# Mutating a nanobody against a Rhizobiaceae HTH cro/C1-type domain-containing protein

Target sequence: MEKDPSAALIVGQSLRDHLHASGLSTEQLATRLGIKQGAKMMNLITGRHYFPPDLIEAAVEALGIEPNHFTRAVLRQFFSEEAVDYMCKALSNGPPDTPDELADR

Starting nanobody (VHH): QVQLQESGGGLVQAGGSLRLSCKASGITVSEAFMTWYRQAPGKERELVALILYGNLKKTVDSVKGRFTISRDNVQNTVYLEMNNLKPEDTAVYYCNAFDPKTLKAYWGQGTQVTVSS

Predicted starting complex, target first:
């Protein structure tokens, strides 16, 4: 697991951009994500804390975020681009098609 | 050496339930990207469900609400609970483990699920 603080900043920026575009307040977003503490919400929005992957669906729904790019950005907080490419293919309901899969069977 | 062993398949009547297990060795399921796929006769292998880091889970629309993926980190095992089974769920079900550190994927041999009407 390769935690990357700069990737957390990118997720935070995406959240702030979509909050601005949506017209939702930070408090309204926190409510939709099930976050009771405003400080916790602020830490996610500023990118000071890593955005939890299990909140992706709620954020996408609340803010109208394009789910593929947001999911990639969230996963990049923890994993290399190559690993995220594999995961995002799986999340798109496609079987993995890398040559190494067949070699490991 | 990574090994994945699926079990729990069988013949079941429509509306029935099964729980599939994928016991892993040589790879830690809490650190891997664990996925269930299925392949029906004459069809391409398709995603069924996955569980990732941070307990991120996904099931495909065709099984949403009926299938649940989970894991037991102590037993190093991933489960697929299948409820309200339909004949169209008939397939060989495969466990897949992707190690994000080595970028290698591993497959089990599969377990047959047959749903009769």
């Amino acid at each position: 697991m390769e935690k990357d603080p700069s990737a957390a900043l990118i997720v935070g920026q995406s959240l702030r951009d979509h909050l601005h575009a949506s017209g939702l307040s930070t408090e309204q977003l926190a409510t939709r994500l099930g976050i009771k503490q405003g400080a916790k919400m602020m830490n996610l929005i500023t990118g000071r804390h890593y955005f939890p992957p299990d909140l992706i669906e709620a954020a996408v729904e609340a803010l109208g975020i394009e789910p593929n790019h947001f999911t990639r950005a969230v996963l990049r907080q923890f994993f290399s681009e190559e690993a995220v490419d594999y995961m995002c293919k799986a999340l798109s309901n496609g079987p993995p098609d890398t040559p190494d899969e067949l070699a490991d069977r | 050496q990574v090994q994945l062993q699926e079990s729990g398949g069988g013949l079941v009547q429509a509306g029935g339930s099964l729980r599939l297990s994928c016991k892993a060795s040589g790879i830690t399921v809490s650190e891997a990207f664990m996925t269930w796929y299925r392949q029906a006769p004459g069809k391409e292998r398709e995603l069924v469900a996955l569980i990732l880091y941070g307990n991120l889970k996904k099931t495909v629309d065709s099984v949403k609400g009926r299938f649940t993926i989970s894991r037991d980190n102590v037993q190093n095992t991933v489960y697929l609970e299948m409820n309200n089974l339909k004949p169209e769920d008939t397939a060989v079900y495969y466990c897949n483990a992707f190690d994000p550190k080595t970028l290698k994927a591993y497959w089990g041999q599969g377990t047959q699920v047959t749903v009769s009407s």

Residues are numbered sequentially along each chain, without an antibody numbering scheme. The starting nanobody lay against target helix residues including Ala83, Tyr86, Met87, Ala90 and Leu91, with Pro53 and the loop residue Phe79 nearby. All three CDRs took part.

Every structure and binding outcome was computed, and none was measured. Each step mutated the current lead, the best design up to that point, and was compared with it.

## 1. N55K

Asn55 in CDR2 grazed target Asp54. N55K was predicted to improve binding and became the current lead. Lys55 also only grazed Asp54, but the pose shifted. Binder Leu47, Leu52 and Tyr53 gained contacts with target Ala90, Leu91 and Met87, respectively, while some others were lost. Charge attraction to Asp54 or the new packing may have helped.

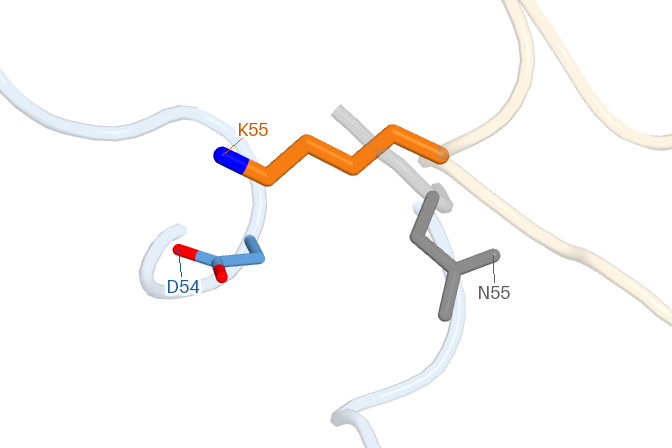
N55K beside target Asp54, with the old side chain gray, the new one orange and target residues blue. Here and below, any dashes link polar atoms that lie close in one sampled model; some don't hold up in repeat predictions, and the text doesn't count them.

## 2. L56Y + K58N + F98Y

In CDR2, Leu56 touched target Pro53, Asp54 and Pro96, while Lys58 hydrogen-bonded to the backbone of target Leu91 and Pro95. Phe98 in CDR3 rested on target Tyr86. The predicted binding call was a large loss. No reliable complex emerged, and the three mutations could not be judged separately.

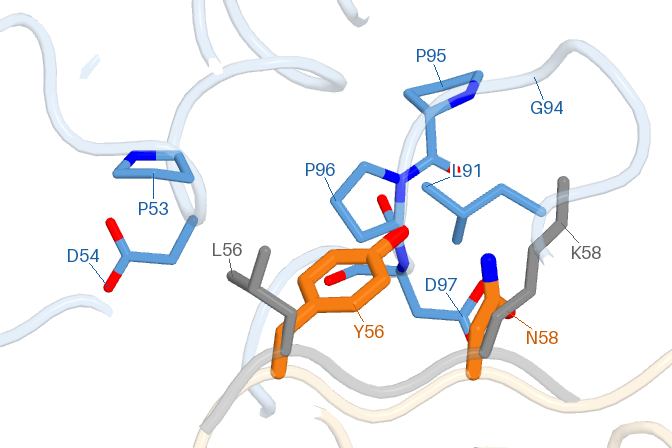
L56Y + K58N near target Pro53, Asp54, Leu91 and Pro96.

## 3. K58L + T59S + L103I

Lys58 made its hydrogen bonds, neighboring Thr59 formed a backbone hydrogen bond with target Asp97, and Leu103 in CDR3 touched target Glu82 and Ala83. Introduced together, the mutations were a major predicted setback, leaving the pose uncertain. Removing the lysine's amino group was one possible cause.

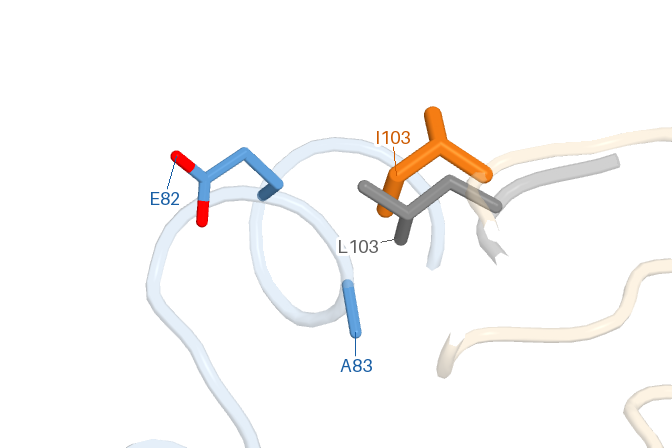
L103I beside target Glu82 and Ala83.

## 4. K101R

Lys101 in CDR3 had no lasting target contact. When K101R was applied, modelled binding weakened sharply. Arg101 merely brushed target Met1, and in the shifted pose CDR2 lost contacts with target Met87, Ala90 and Leu91. That hydrophobic packing probably outweighed a new contact between binder Ala105 and target Tyr86.

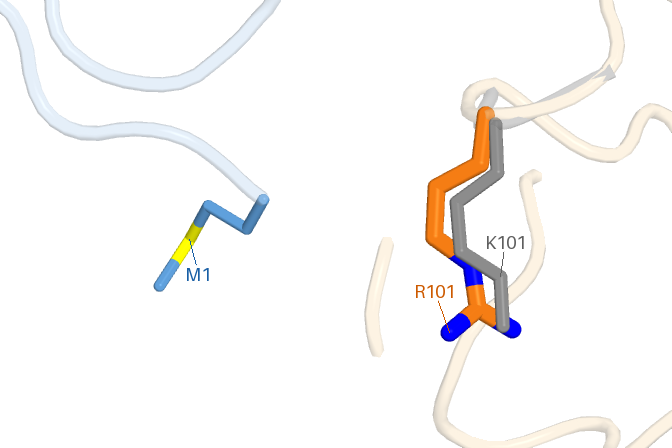
K101R near target Met1.

## 5. F33L + L52S

Phe33 in CDR1 covered target Phe79, Ala83, Tyr86 and Met87, and Leu52 in CDR2 met target Met87 and Leu91. This pair was predicted to worsen binding greatly, and no dependable pose was found. Both side chains shrank and one became polar, perhaps leaving the hydrophobic patch poorly covered.

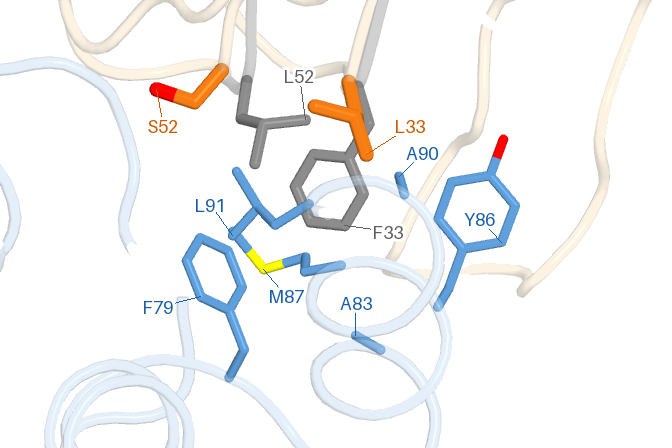
F33L + L52S near target Phe79, Tyr86, Met87 and Leu91.

## 6. L52V + Y53F

Leu52 lay on target Met87 and Leu91, and its CDR2 neighbor Tyr53 on target Phe79 and Met87. The computed call was a loss. The binder shifted, with Val52 meeting Phe79 and Met87, and Phe53 keeping only Phe79. Binder Leu47 and Leu50 also left target Ala90, suggesting that the smaller pair seated the loop less well.

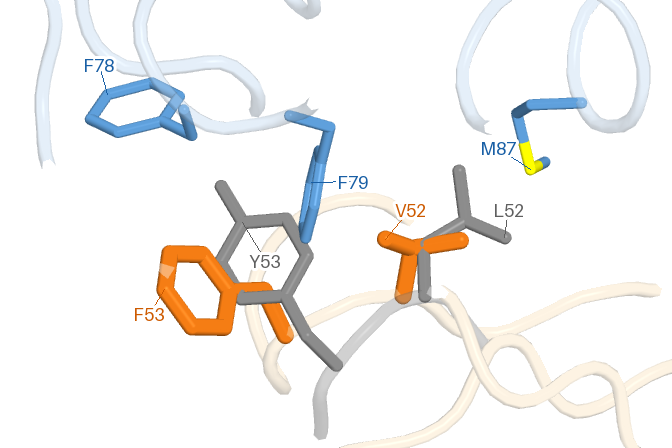
L52V + Y53F near target Phe78, Phe79 and Met87.

## 7. L56F + L103Y

Leu56 contacted target Pro53, Asp54 and Pro96, and Leu103 contacted target Glu82 and Ala83. In this binder, the two aromatic replacements were a severe setback for predicted binding. The model could not place the variant with confidence, possibly because one or both rings were too bulky.

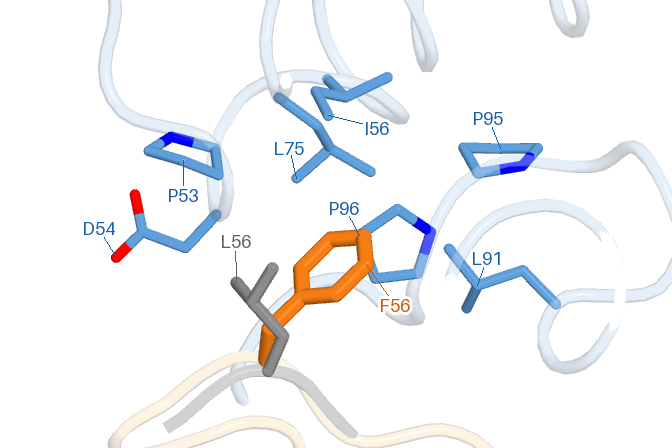
L56F near target Pro53, Asp54 and Pro96.

## 8. K58R

Besides its hydrogen bonds, Lys58 packed against target Leu91 and Asp97. With K58R applied, binding was expected to weaken. Arg58 lost the hydrogen bonds and barely reached Leu91, while the shifted pose drew binder Phe33 off target Phe79 and Ala83. Since the charge was kept, lysine's slimmer shape probably mattered.

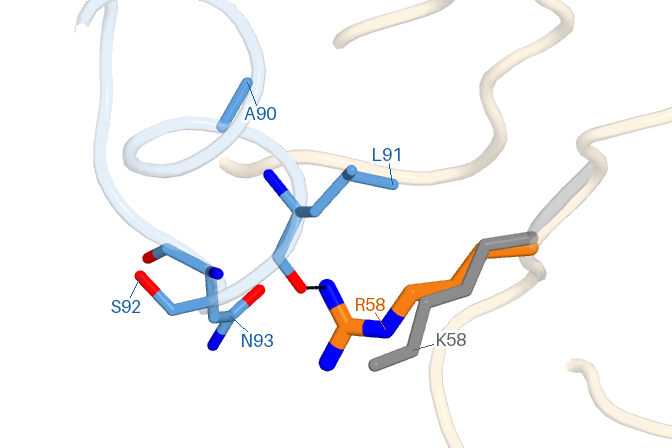
K58R near target Ala90, Leu91, Ser92 and Asn93.

## 9. L52K + L56H

Leu52 sat against target Met87 and Leu91, and Leu56 against target Pro53, Asp54 and Pro96. The pair was predicted to make binding much worse and gave no trustworthy pose. Placing charged or polar groups on this mostly nonpolar surface was probably costly.

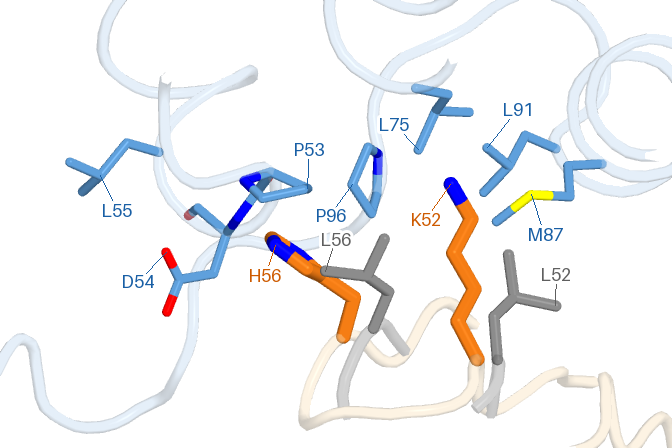
L52K + L56H near target Pro53, Met87 and Leu91.

## 10. F33P + L56I + K58R

Phe33 spanned target Phe79 to Met87, Leu56 lay by target Pro53, and Lys58 held the backbone of target Leu91. The predicted call was a heavy loss, with no settled pose. K58R had already been unfavorable alone, and proline may also have distorted CDR1.

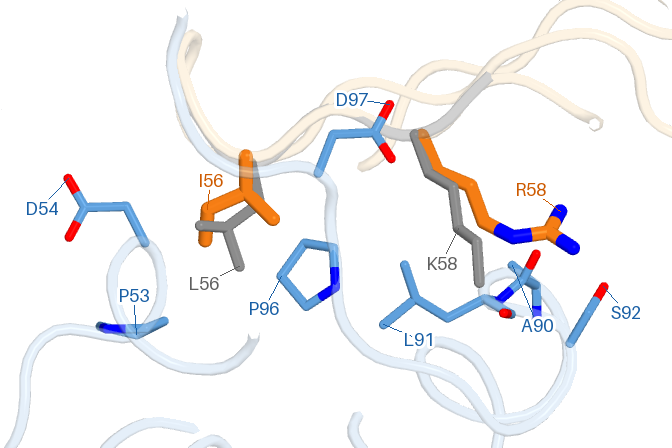
L56I + K58R near target Pro53, Asp54, Leu91 and Asp97.

## 11. L50Q + Y53R + K57R

In CDR2, Leu50 touched target Ala90 and Leu91, Tyr53 touched target Phe79 and Met87, and Lys57 paired its backbone with that of target Asp97. Together, the mutations were a large modelled setback and left the pose unresolved. Glutamine at 50 and arginine at 53 plausibly suited their hydrophobic partners poorly.

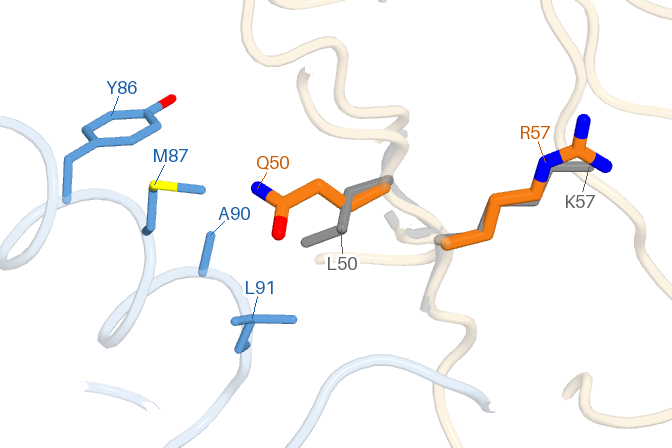
L50Q + K57R, with target Tyr86, Met87, Ala90 and Leu91.

## 12. F98Y

Phe98 rested on target Tyr86. When F98Y was applied alone, predicted binding fell steeply and no reliable pose remained. The added hydroxyl may have lacked room or a hydrogen-bonding partner. This mutation could by itself have accounted for step 2.

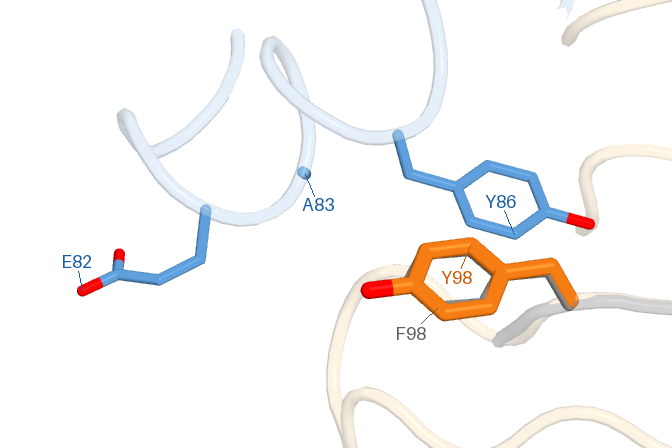
F98Y near target Glu82, Ala83 and Tyr86.

## 13. L103R

Leu103 lay against target Glu82 and Ala83. L103R was predicted to worsen binding markedly, and the variant could not be placed with confidence. Although arginine might have paired with the glutamate, the position apparently preferred compact nonpolar packing.

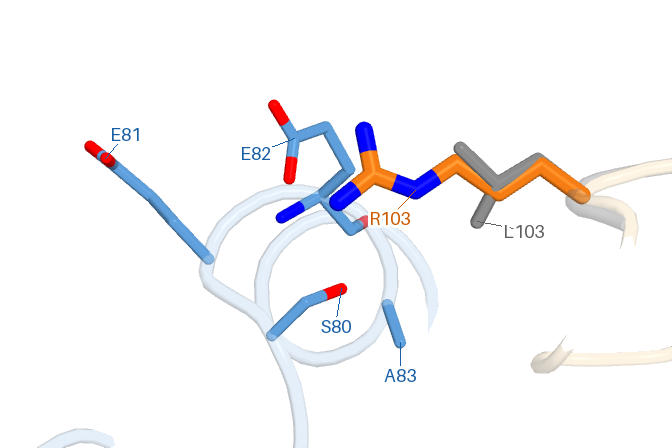
L103R near target Glu81, Glu82 and Ala83.

## 14. G54E + K101R + A105K

Gly54 in CDR2, and Lys101 and Ala105 in CDR3, had no persistent target contacts. The predicted call was a gain, and this variant became the current lead. Glu54 formed a backbone hydrogen bond with target Asp54, Arg101 met target Phe79, and Lys105 lay on target Tyr86. As the pose shifted, binder Phe33 exchanged target Phe79 and Ala83 for Ala90.

The new contacts plausibly extended the interface, but no single mutation could be credited. K101R had been harmful alone, so either its effect depended on context or its partners outweighed it.

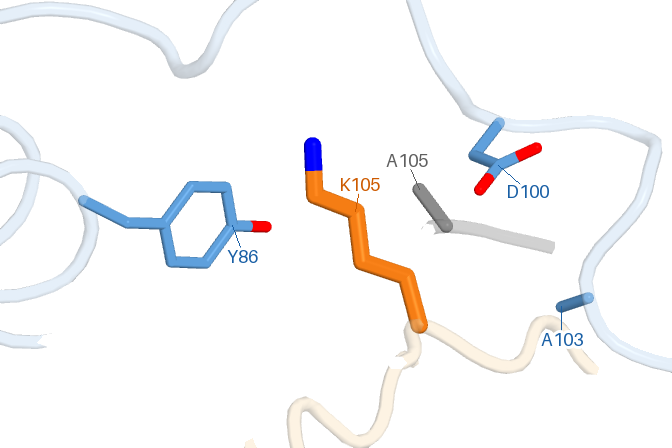
A105K near target Tyr86, Asp100 and Ala103.

## 15. F33D + L103K

Phe33 now covered target Tyr86, Met87 and Ala90, while Leu103 still touched target Glu82 and Ala83. Introduced into the new lead, these mutations were a major predicted setback, with no dependable pose. Both put charges where hydrophobic side chains had packed, which probably made burial costly.

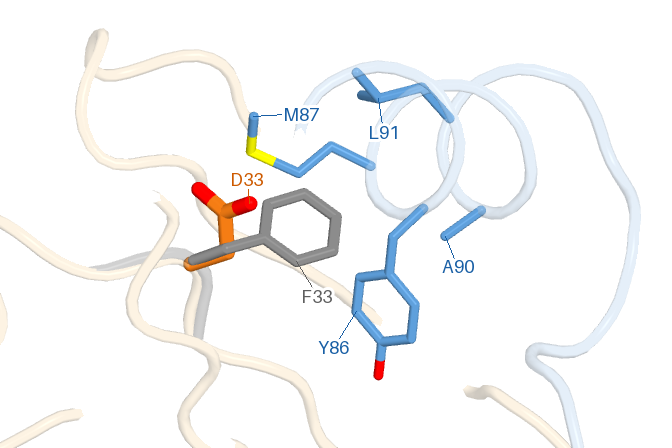
F33D near target Tyr86, Met87, Ala90 and Leu91.

## 16. K55R + K105Y + Y106M

Lys55 touched target Asp54 and formed a backbone hydrogen bond with it, Lys105 lay on target Tyr86, and Tyr106 in CDR3 had no stable contact. With the mutations applied, computed binding weakened. Arg55 kept the lysine's contacts, Met106 made no lasting ones, and Tyr105 left Tyr86 to hydrogen-bond with the backbone of target Pro99. Binder Asn96 gained a hydrogen bond to target Tyr86, so the contacts did not readily explain the decline.

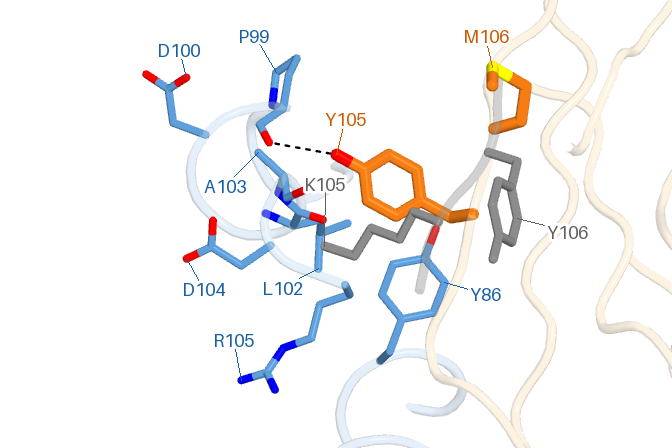
K105Y + Y106M near target Tyr86, Pro99 and Asp100.

## 17. K58F

Lys58 packed on target Leu91 and hydrogen-bonded to its backbone. K58F was predicted to worsen binding greatly, leaving the pose in doubt. As with arginine, a broader side chain may have fitted poorly, and phenylalanine also lacked a polar tip.

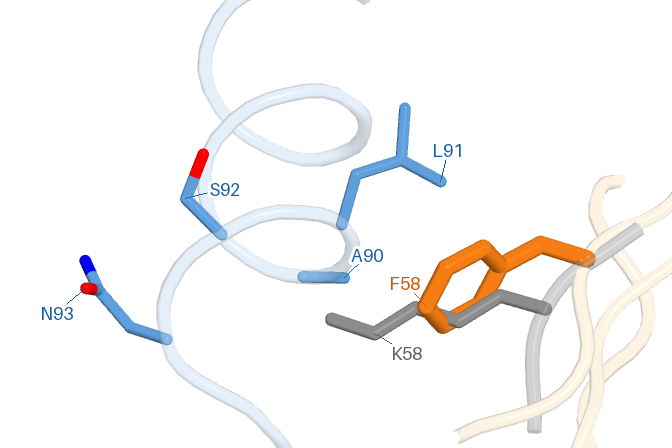
K58F near target Ala90, Leu91, Ser92 and Asn93.

## 18. N96H + F98K

In CDR3, Asn96 grazed target Tyr86, and Phe98 covered target Ala83, Tyr86 and Met87. The modelled call was a large loss, without a credible pose. Replacing the nonpolar ring with a charge was the likelier cause, given step 12, though N96H was not tested alone.

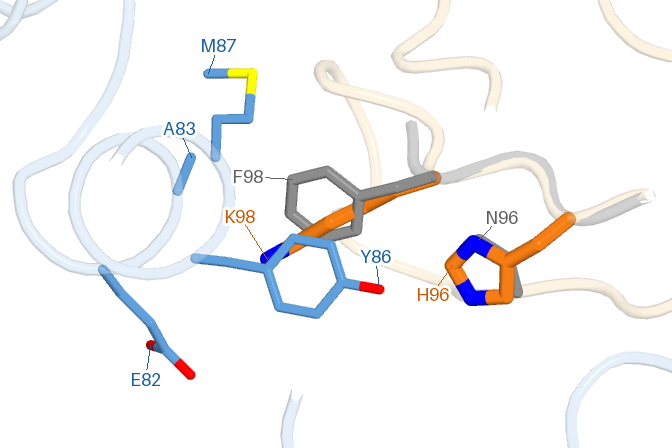
N96H + F98K near target Ala83, Tyr86 and Met87.

## 19. F33M + L50V

Phe33 touched target Tyr86, Met87 and Ala90, and Leu50 touched target Ala90 and Leu91. Introduced together, the mutations improved predicted binding and gave a new lead. Met33 and Val50 kept the same partners. Binder Leu52 regained target Met87, lost in step 14, while Lys58 gave up its hydrogen bond to target Leu91. Flexible methionine and smaller valine may have let the hydrophobic surfaces settle more closely.

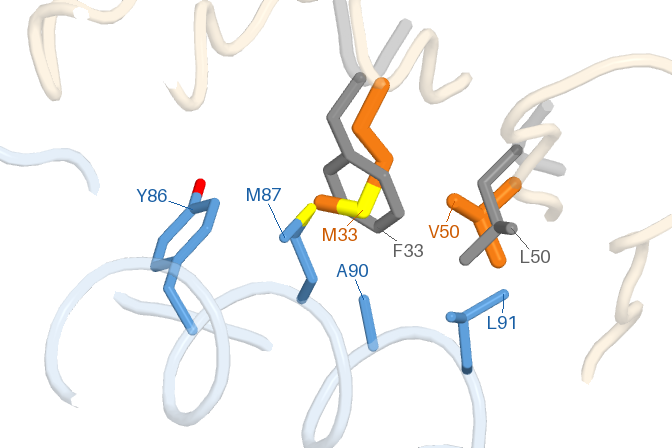
F33M + L50V against target Tyr86, Met87, Ala90 and Leu91.

## Final design and target preferences

The best design overall came from step 19 and carried F33M + L50V + G54E + N55K + K101R + A105K. It had a confidently modelled interface and was predicted to bind far better than the starting nanobody.

Final sequence: QVQLQESGGGLVQAGGSLRLSCKASGITVSEAMMTWYRQAPGKERELVAVILYEKLKKTVDSVKGRFTISRDNVQNTVYLEMNNLKPEDTAVYYCNAFDPRTLKKYWGQGTQVTVSS

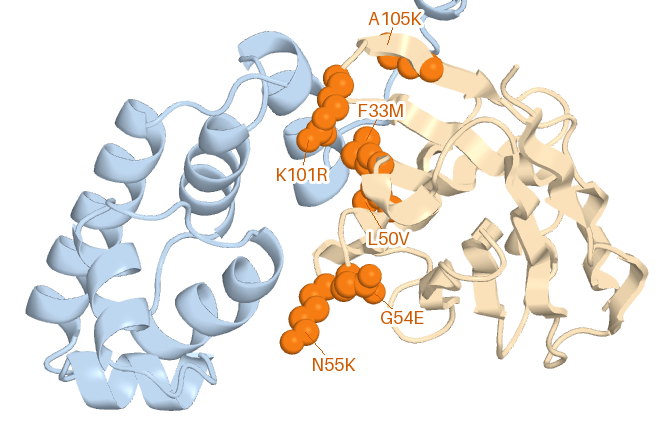
The final complex, with the target pale blue, the binder pale orange and side chains that differ from the start as orange spheres.

The predictions favored close hydrophobic coverage of target Phe79, Ala83, Tyr86, Met87, Ala90 and Leu91. Binder Met33, Leu47, Val50, Leu52, Tyr53, Leu56, Phe98, Pro100 and Leu103 supplied this core. Single mutations gave the clearest support for keeping phenylalanine at 98, leucine at 103 and lysine at 58, where the final design retained packing on target Leu91 without the hydrogen bond.

Charged residues were accommodated around that core. Binder Glu54 and Lys55 made backbone hydrogen bonds with target Asp54, while Arg101 and Lys105 lay against target Phe79 and Tyr86. Arginine at 101 was favored only alongside G54E + A105K.

The predictions disfavored variants with polar or charged replacements at binder positions 33, 50, 52, 53, 56, 98 and 103, or aromatic rings at 56 and 58, although most of these were tested only in combination. Even the conservative F98Y and K58R lowered predicted binding, so this target appeared to favor a precise side-chain shape as well as suitable chemistry.